# Mutating an antibody Fv against nucleoside diphosphate kinase regulator

The target is nucleoside diphosphate kinase regulator from Pseudomonadota: MNEIRRDLAPAITLGRADHTKLNALAMAGLERMPDLADRLLEELERAKVVADEKLPEGVVRMGSSITYVTNEGKEQTVTLVYPADADIEAGRVSVMTPIGTALVGLKAGQSITWRDRADRRHKLTVVSVLAPQVA

The starting Fv, numbered sequentially along each chain, is: VH: EVQLVQSGAEVKKPGESLKISCKGSGYDFTKLDIGWVRQMPGKGLEWMGIIDPKDSKTRYSPSFQGQVTISADKSITTAYLQWSSLKASDTAMYYCARTVILGILSYWGQGTLVTVSS VL: DIVMTQTPLSSPVTLGQPASISCRSSQSLVDFLGYTRLSWLQQRPGQPPRLLIYDDMNRYSGVPDRFSGSGAGTDFTLKISRVEAEDVGVYYCMQNFSSTYTFGGGTKVEIK

Computed backbone of the complex, before any changes:
């Protein structure tokens, strides 16, 4: 019951193109958004990088549509994008946001857990992942 | 394109019932919530309540609990705001607004003017 | 309930000059994910409200970059760098931190 779920979870898996672009983005974000940038860089350093065509079907990648649920039980569907393409009305969420950073490289059924400043545990669980709709 | 189209203006007398509507289109109606907001003449905005159209669960502002009923019919992608007995003090503009992620009231209907006078 | 206090009540501004609107919340609006649950709305005369800023400082789609939001703790500011005729209207801050929504009292921006 008091099990700390500090994710020593397996490294996320990313395609080479996403890994390269996300690394550059996180480095550029260190001044403005140091906490998110540091978090993203840490995950990228641990990531298993594969050829883009080898990325498994259900893994969140840039452009994926993700349905997730948090502690409060309400499902949300977003599309993960780079900052220039963000549009909250269209459900396009920048990777450089708390939700976006949390979702990178997860797959359906996976959860990520963290603690807030009041030491309360929060959880986000991926329900489904739909691959990007590209030609 | 996202649209929230509200029913037309109403002129009513005290004691009458009323149900106004907000029809959503251009998105999956069951994925996002609909809130209702009152604006009395010359006044600011007041949140009345919100409904999840998927399961019809509602939450009301304490000021409006028991005063109105919020409902939805997902088969026709429509949310409703309803009074069983109108008062003159219910004269106001009523807006529906749809959420996006994080519950932000992002897209607003055009409003329904309700006038209650004897 | 979270109280949102907005100042000034009215802000008459010469065309092309800046405007600044303040909003104070009775408690922190930062949620467990790190989002700031503060939005700014614009209501032009005779029109419904429209979202300008969410998460404290992010511009909503289609909002010109002359609008900017900022905040620290419980104090938030909406700035219009160069007021245009179409910016006339009432501006509201809105919080959605708790299970309820509350609005500031509004700030009327007018051209003088």
């Amino acid at each position: 019951m008091n099990e700390i779920r500090r994710d020593l979870a397996p490294a996320i898996t990313l395609g080479r193109a996403d890994h390269t672009k996300l690394n550059a983005l996180a480095m550029a974000g260190l001044e403005r958004m140091p906490d998110l940038a540091d978090r993203l860089l840490e995950e990228l350093e641990r990531a298993k990088v594969v050829a883009d065509e080898k990325l498994p079907e259900g893994v969140v990648r840039m452009g994926s549509s993700i349905t997730y649920v948090t502690n409060e039980g309400k499902e949300q569907t977003v599309t993960l994008v780079y900052p220039a393409d963000a549009d909250i009305e269209a459900g396009r969420v920048s990777v450089m946001t708390p939700i976006g950073t949390a979702l990178v490289g997860l797959k359906a059924g996976q959860s990520i857990t963290w603690r807030d400043r009041a030491d309360r545990r929060h959880k986000l669980t991926v329900v489904s992942v739909l691959a990007p709709q590209v030609a | 394109e996202v649209q929230l189209v509200q029913s037309g203006a109403e002129v009513k007398k005290p004691g009458e019932s009323l149900k106004i509507s907000c029809k959503g289109s251009g998105y999956d109606f069951t994925k996002l919530d609909i809130g209702w907001v009152r604006q009395m003449p010359g006044k600011g905005l007041e949140w009345m309540g919100i409904i999840d159209p998927k399961d019809s669960k509602t939450r009301y502002s304490p000021s409006f609990q028991g005063q109105v009923t919020i409902s939805a019919d997902k088969s026709i992608t429509t949310a409703y705001l309803q009074w069983s007995s109108l008062k003159a003090s219910d004269t106001a503009m009523y807006y529906c607004a749809r959420t996006v992620i994080l519950g932000i009231l992002s897209y607003w209907g055009q409003g329904t003017l309700v006038t209650v006078s004897s | 309930d979270i109280v949102m206090t907005q100042t000034p009540l009215s802000s008459p501004v010469t065309l092309g000059q800046p405007a600044s609107i303040s909003c104070r919340s009775s408690q922190s609006l930062v949620d467990f994910l790190g989002y700031t649950r503060l939005s700014w709305l614009q209501q032009r005369p005779g029109q419904p409200p429209r979202l300008l800023i969410y998460d404290d400082m992010n511009r909503y789609s289609g909002v010109p970059d002359r609008f900017s939001g900022s905040g620290a703790g419980t104090d938030f500011t909406l700035k219009i760098s160069r007021v245009e005729a179409e910016d006339v209207g009432v501006y509201y801050c809105m919080q959605n931190f708790s299970s309820t929504y509350t609005f500031g009292g509004g700030t009327k921006v007018e051209i003088k």

Nothing here rests on measurement: every structure and outcome is a computed prediction.

## Trial 1: light Y60→F

The light Y60→F variant is predicted to bind less tightly than the starting design, our first baseline. In CDR-L2, light Y60 rests against target I88 and E89 and hydrogen-bonds to E89. Phenylalanine keeps the packing but lacks the hydroxyl. Losing that bond probably outweighs the contacts gained elsewhere, and the tyrosine stays.

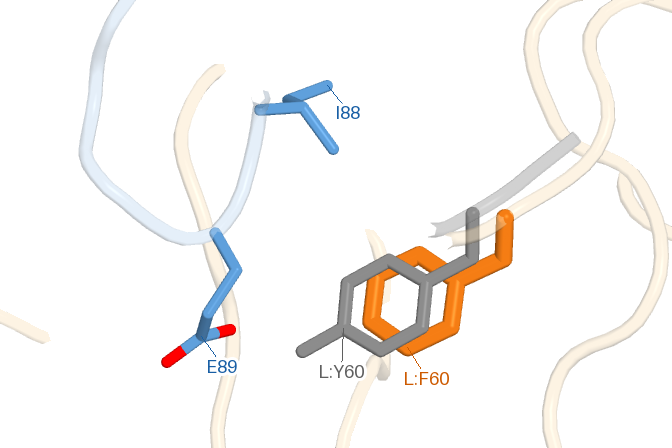
Light Y60→F beside target I88 and E89, with the old side chain gray, the new one orange and target residues blue. The close-ups each come from a single predicted structure, whose polar contacts are dashed; a bond that most other predictions lack is treated as absent in the text.

## Trial 2: heavy D33→Q and light Y35→W

The predicted effect of heavy D33→Q with light Y35→W is to reduce binding. Neutral glutamine gives up the salt bridge from heavy D33 to target K74. Tryptophan still meets target T97 and I99, but loses the tyrosine's contact with P98 and its hydrogen bond to the I99 backbone. Either mutation could be responsible, and neither is kept.

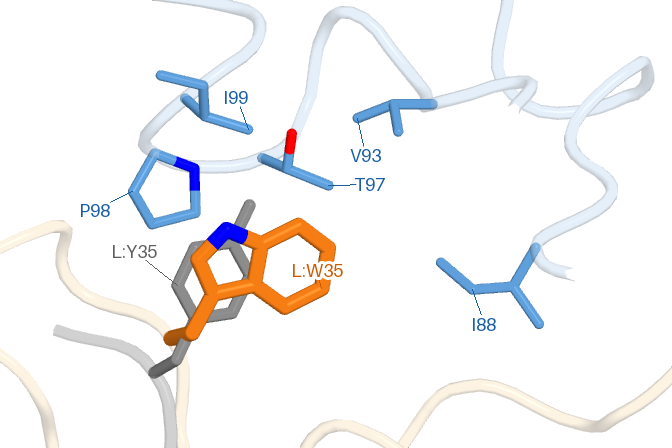
Light Y35→W among target I88, V93, T97, P98 and I99.

## Trial 3: light F32→Y and light Y54→I

With light F32→Y and Y54→I, the Fv is modelled as a far worse binder than the baseline. Light F32 normally lies against target W114 and H122, and the framework residue light Y54 against target I88. The variant cannot be placed reliably on the target, so contacts do not explain the loss. Both mutations are dropped.

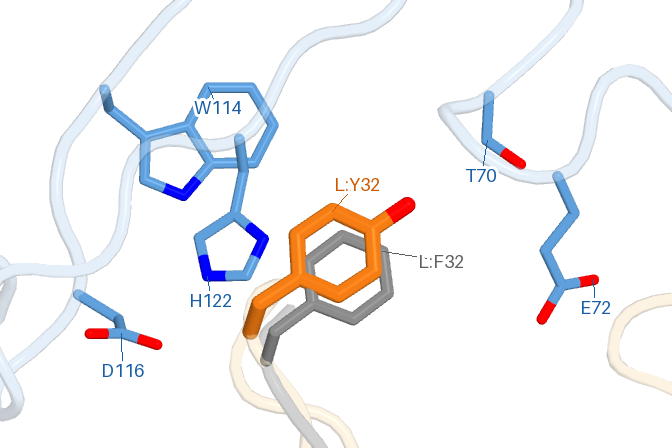
Light F32→Y near target T70, W114 and H122.

## Trial 4: heavy V100→R

With heavy V100→R, predicted binding suffers greatly. In the baseline, this CDR-H3 valine sits against target I88 and E89. No dependable bound structure emerges for arginine. A long, charged side chain may simply not fit here, even with a glutamate nearby. The baseline stands.

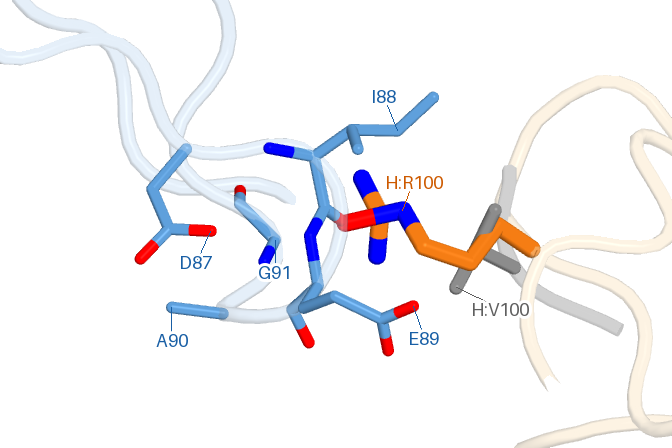
Heavy V100→R beside target D87 through G91.

## Trial 5: light F32→W

The prediction for light F32→W points to a gain in affinity. Tryptophan preserves this CDR-L1 position's contacts with target W114 and H122 and adds T70, while heavy I101 picks up target I88. The larger ring plausibly covers the patch more fully in this setting. This variant becomes the baseline.

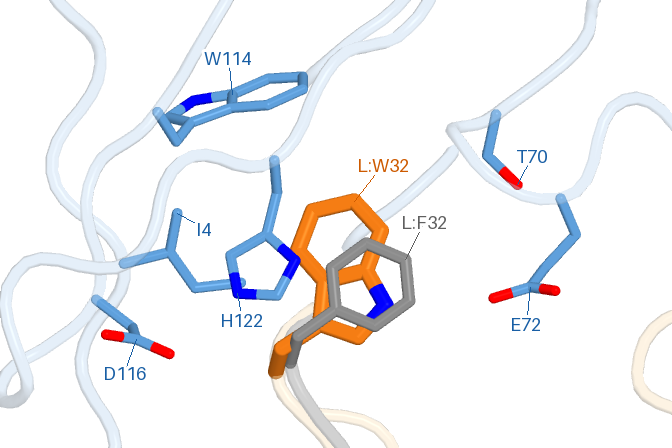
Light F32→W with target T70, W114 and H122.

## Trial 6: heavy I101→V

The heavy I101→V variant is expected to bind about as tightly as the baseline. Isoleucine reaches target V78 and I88, whereas valine, one carbon smaller, reaches only V78. Neighbouring heavy L102 gains a backbone hydrogen bond to target Q76, which may offset the loss. Isoleucine is retained.

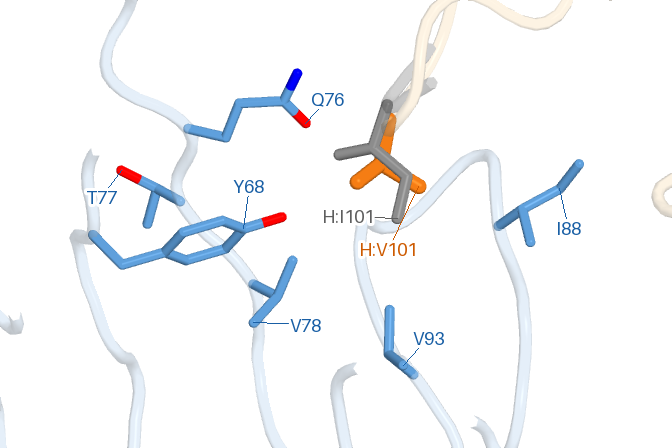
Heavy I101→V among target Q76, V78, I88 and V93.

## Trial 7: heavy R98→G

What heavy R98→G does to computed binding is reduce it sharply. The arginine, at the base of CDR-H3, forms a salt bridge with target E89. The variant's binding position is uncertain, but glycine cannot supply that charge and may also loosen the loop. Arginine stays.

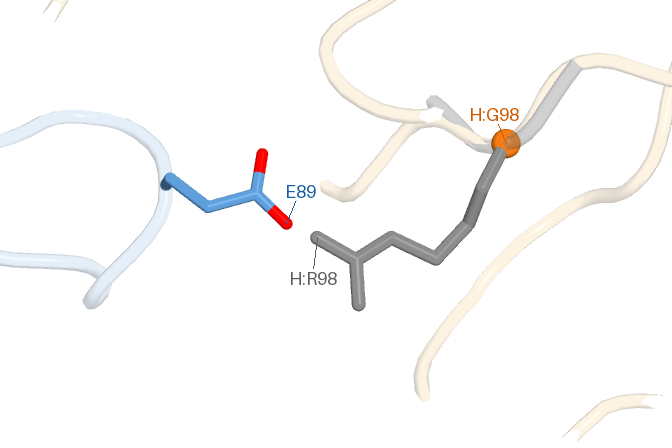
Heavy R98→G near target E89, with the variant laid onto the earlier design's pose.

## Trial 8: heavy D33→W

Heavy D33→W gives a worse predicted binder than the baseline. Tryptophan leans against target K74, replacing the salt bridge from CDR-H1 with packing. This suggests that the lysine is better served by an opposite charge, which also fits the glutamine in trial 2. The mutation is discarded.

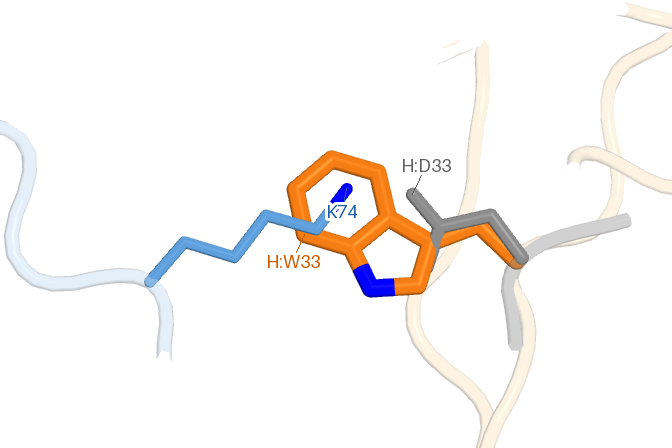
Heavy D33→W beside target K74.

## Trial 9: heavy I101→L and light W32→S

Under heavy I101→L and light W32→S, modelled binding suffers. Leucine keeps target V78 and I88 and adds Q76. Serine makes a backbone hydrogen bond to target W114 and contacts D116 and H122, but the ring's packing against T70 and W114 is gone. Lost aromatic surface is a likely cause, although the two mutations are not tested separately. The baseline is unchanged.

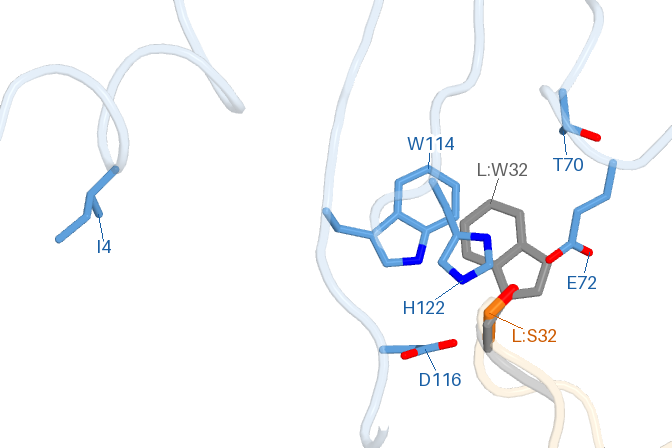
Light W32→S near target T70, W114, D116 and H122.

## Trial 10: heavy V100→A and light Y35→S

Heavy V100→A with light Y35→S registers as a predicted affinity gain. Alanine keeps target I88 but lets go of E89. Serine only grazes target P98, giving up the tyrosine's packing along T97 to I99 and its bond to the I99 backbone.

The new contacts appear elsewhere: heavy I101 reaches target G91 and V93, and heavy L102 forms a backbone hydrogen bond to target Q76. Smaller side chains may let CDR-H3 settle closer, though neither mutation can be credited alone. Both enter the baseline, joining light W32.

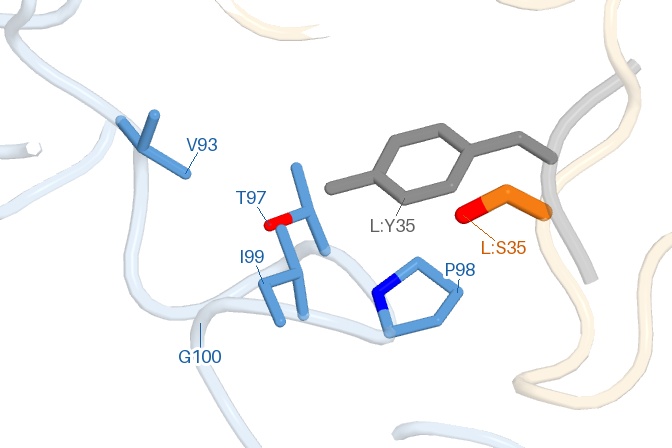
Light Y35→S beside target V93 and T97 through G100.

## Trial 11: heavy L102→F, heavy Y107→L and light S35→D

The variant with heavy L102→F, heavy Y107→L and light S35→D is computed to bind less tightly than the baseline. Phenylalanine trades the backbone bond to target Q76 for packing against V78, V93 and I99, while heavy I101 loses target V78 and V93. The ring may be displacing its neighbour from the same hydrophobic surface.

Heavy position 107 only brushes target E89, before and after. Light D35 sits more fully against target P98 and bonds to the I99 backbone, perhaps at the cost of partly burying a charge. The individual effects are unresolved, and none of the three is kept.

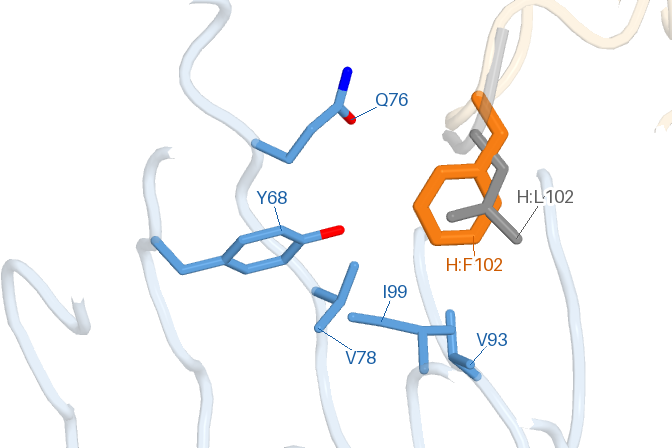
Heavy L102→F among target Q76, V78, V93 and I99.

## Trial 12: light S28→D, light G34→L and light S61→G

The expected effect of light S28→D, G34→L and S61→G is to weaken binding. Aspartate turns a glancing contact with target R117 into a salt bridge, and leucine packs against target I4 and P98, which glycine scarcely reaches. However, light position 61 loses its faint contact with target D87, and light L33 loses a backbone hydrogen bond to target R39. Replacing the glycine may distort CDR-L1, but the contacts do not settle the cause. The baseline holds.

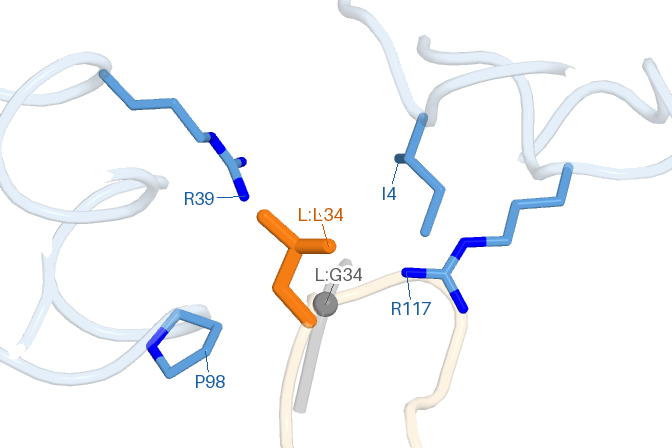
Light G34→L with target I4, R39, P98 and R117.

## Trial 13: heavy D33→S, heavy L102→I and light Y54→T

Heavy D33→S, heavy L102→I and light Y54→T make a far worse predicted binder than the baseline. The original residues provide, respectively, a salt bridge to target K74, a backbone bond to target Q76 and packing against target I88. Disturbing several supports together may be too much, but there is no trustworthy bound structure to check. All three mutations are set aside.

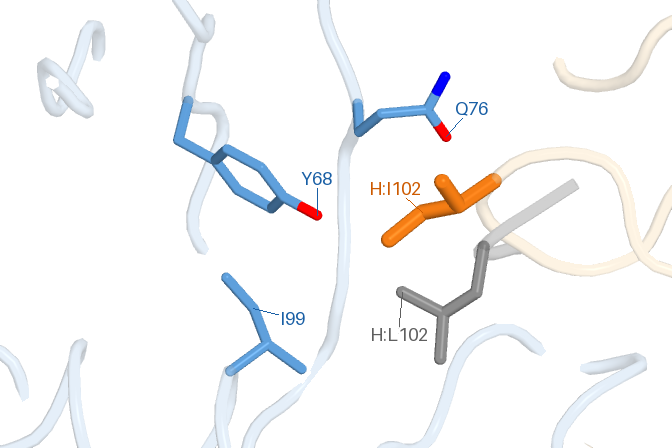
Heavy L102→I near target Y68, Q76 and I99.

## Trial 14: heavy G103→N, heavy S106→A and light W32→F

For heavy G103→N, heavy S106→A and light W32→F, the prediction signals higher affinity than the baseline. Asparagine just reaches target Q76, where glycine has no stable contact. Alanine gives up the serine's hydrogen bond to target E89. Phenylalanine holds target T70, W114 and H122 but loses L124, which tryptophan also touches in this baseline.

These contacts do not explain the gain, and a joint result cannot show that phenylalanine itself beats tryptophan. All three mutations are carried forward.

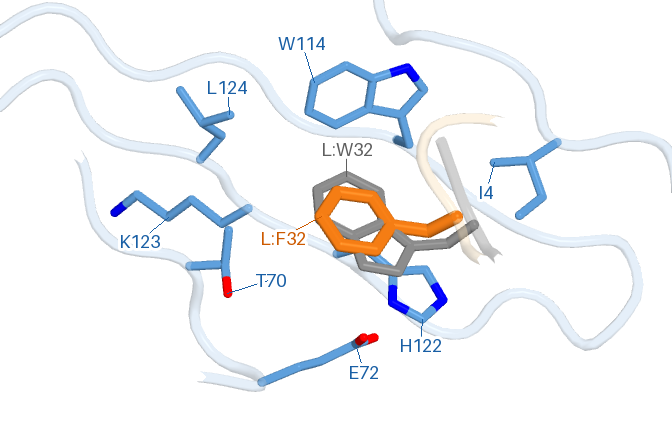
Light W32→F among target T70, W114, H122 and L124.

## What the target wants from a binder

The best design overall comes from trial 14: VH: EVQLVQSGAEVKKPGESLKISCKGSGYDFTKLDIGWVRQMPGKGLEWMGIIDPKDSKTRYSPSFQGQVTISADKSITTAYLQWSSLKASDTAMYYCARTAILNILAYWGQGTLVTVSS VL: DIVMTQTPLSSPVTLGQPASISCRSSQSLVDFLGSTRLSWLQQRPGQPPRLLIYDDMNRYSGVPDRFSGSGAGTDFTLKISRVEAEDVGVYYCMQNFSSTYTFGGGTKVEIK

It carries heavy V100→A, G103→N and S106→A plus light Y35→S, with light F32 restored, and is predicted to bind far better than the starting Fv.

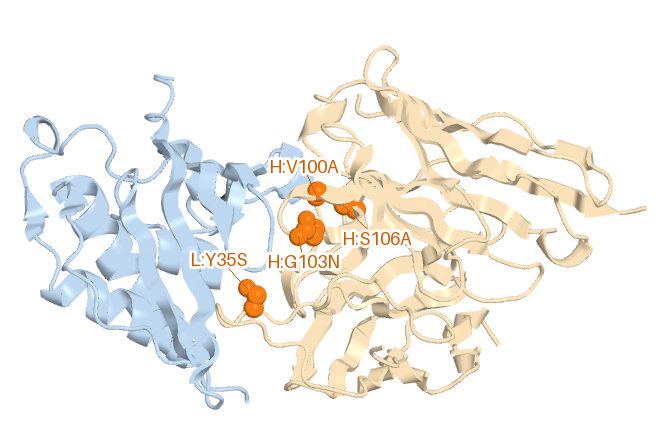
The whole final complex, with the target pale blue, the binder pale orange and side chains that differ from the start as orange spheres.

The predictions favor complementary charges at two sites: heavy D33 and D52 for target K74, and heavy R98 for target E89. That glutamate also favors the hydroxyl of light Y60, whereas the bond from heavy S106 appears dispensable in the final combination.

They also favor well-fitted nonpolar groups. Target I88 is met by light Y54 and Y60 and a small side chain at heavy 100. Aliphatic heavy I101 spans target V78, I88 and V93, beside the backbone bond from heavy L102 to target Q76. Phenylalanine or tryptophan at light 32 covers target W114 and H122, with light L33 against target I99 and W114. Serine suits light 35 when paired with heavy A100.

The predictions argue against removing the salt bridges or putting arginine at heavy 100. More tentatively, since the evidence comes from combined mutations, they disfavor losing the ring at light 32 or 54 and adding bulk at heavy 102 or light 34. A new contact is best judged together with what it costs its neighbours.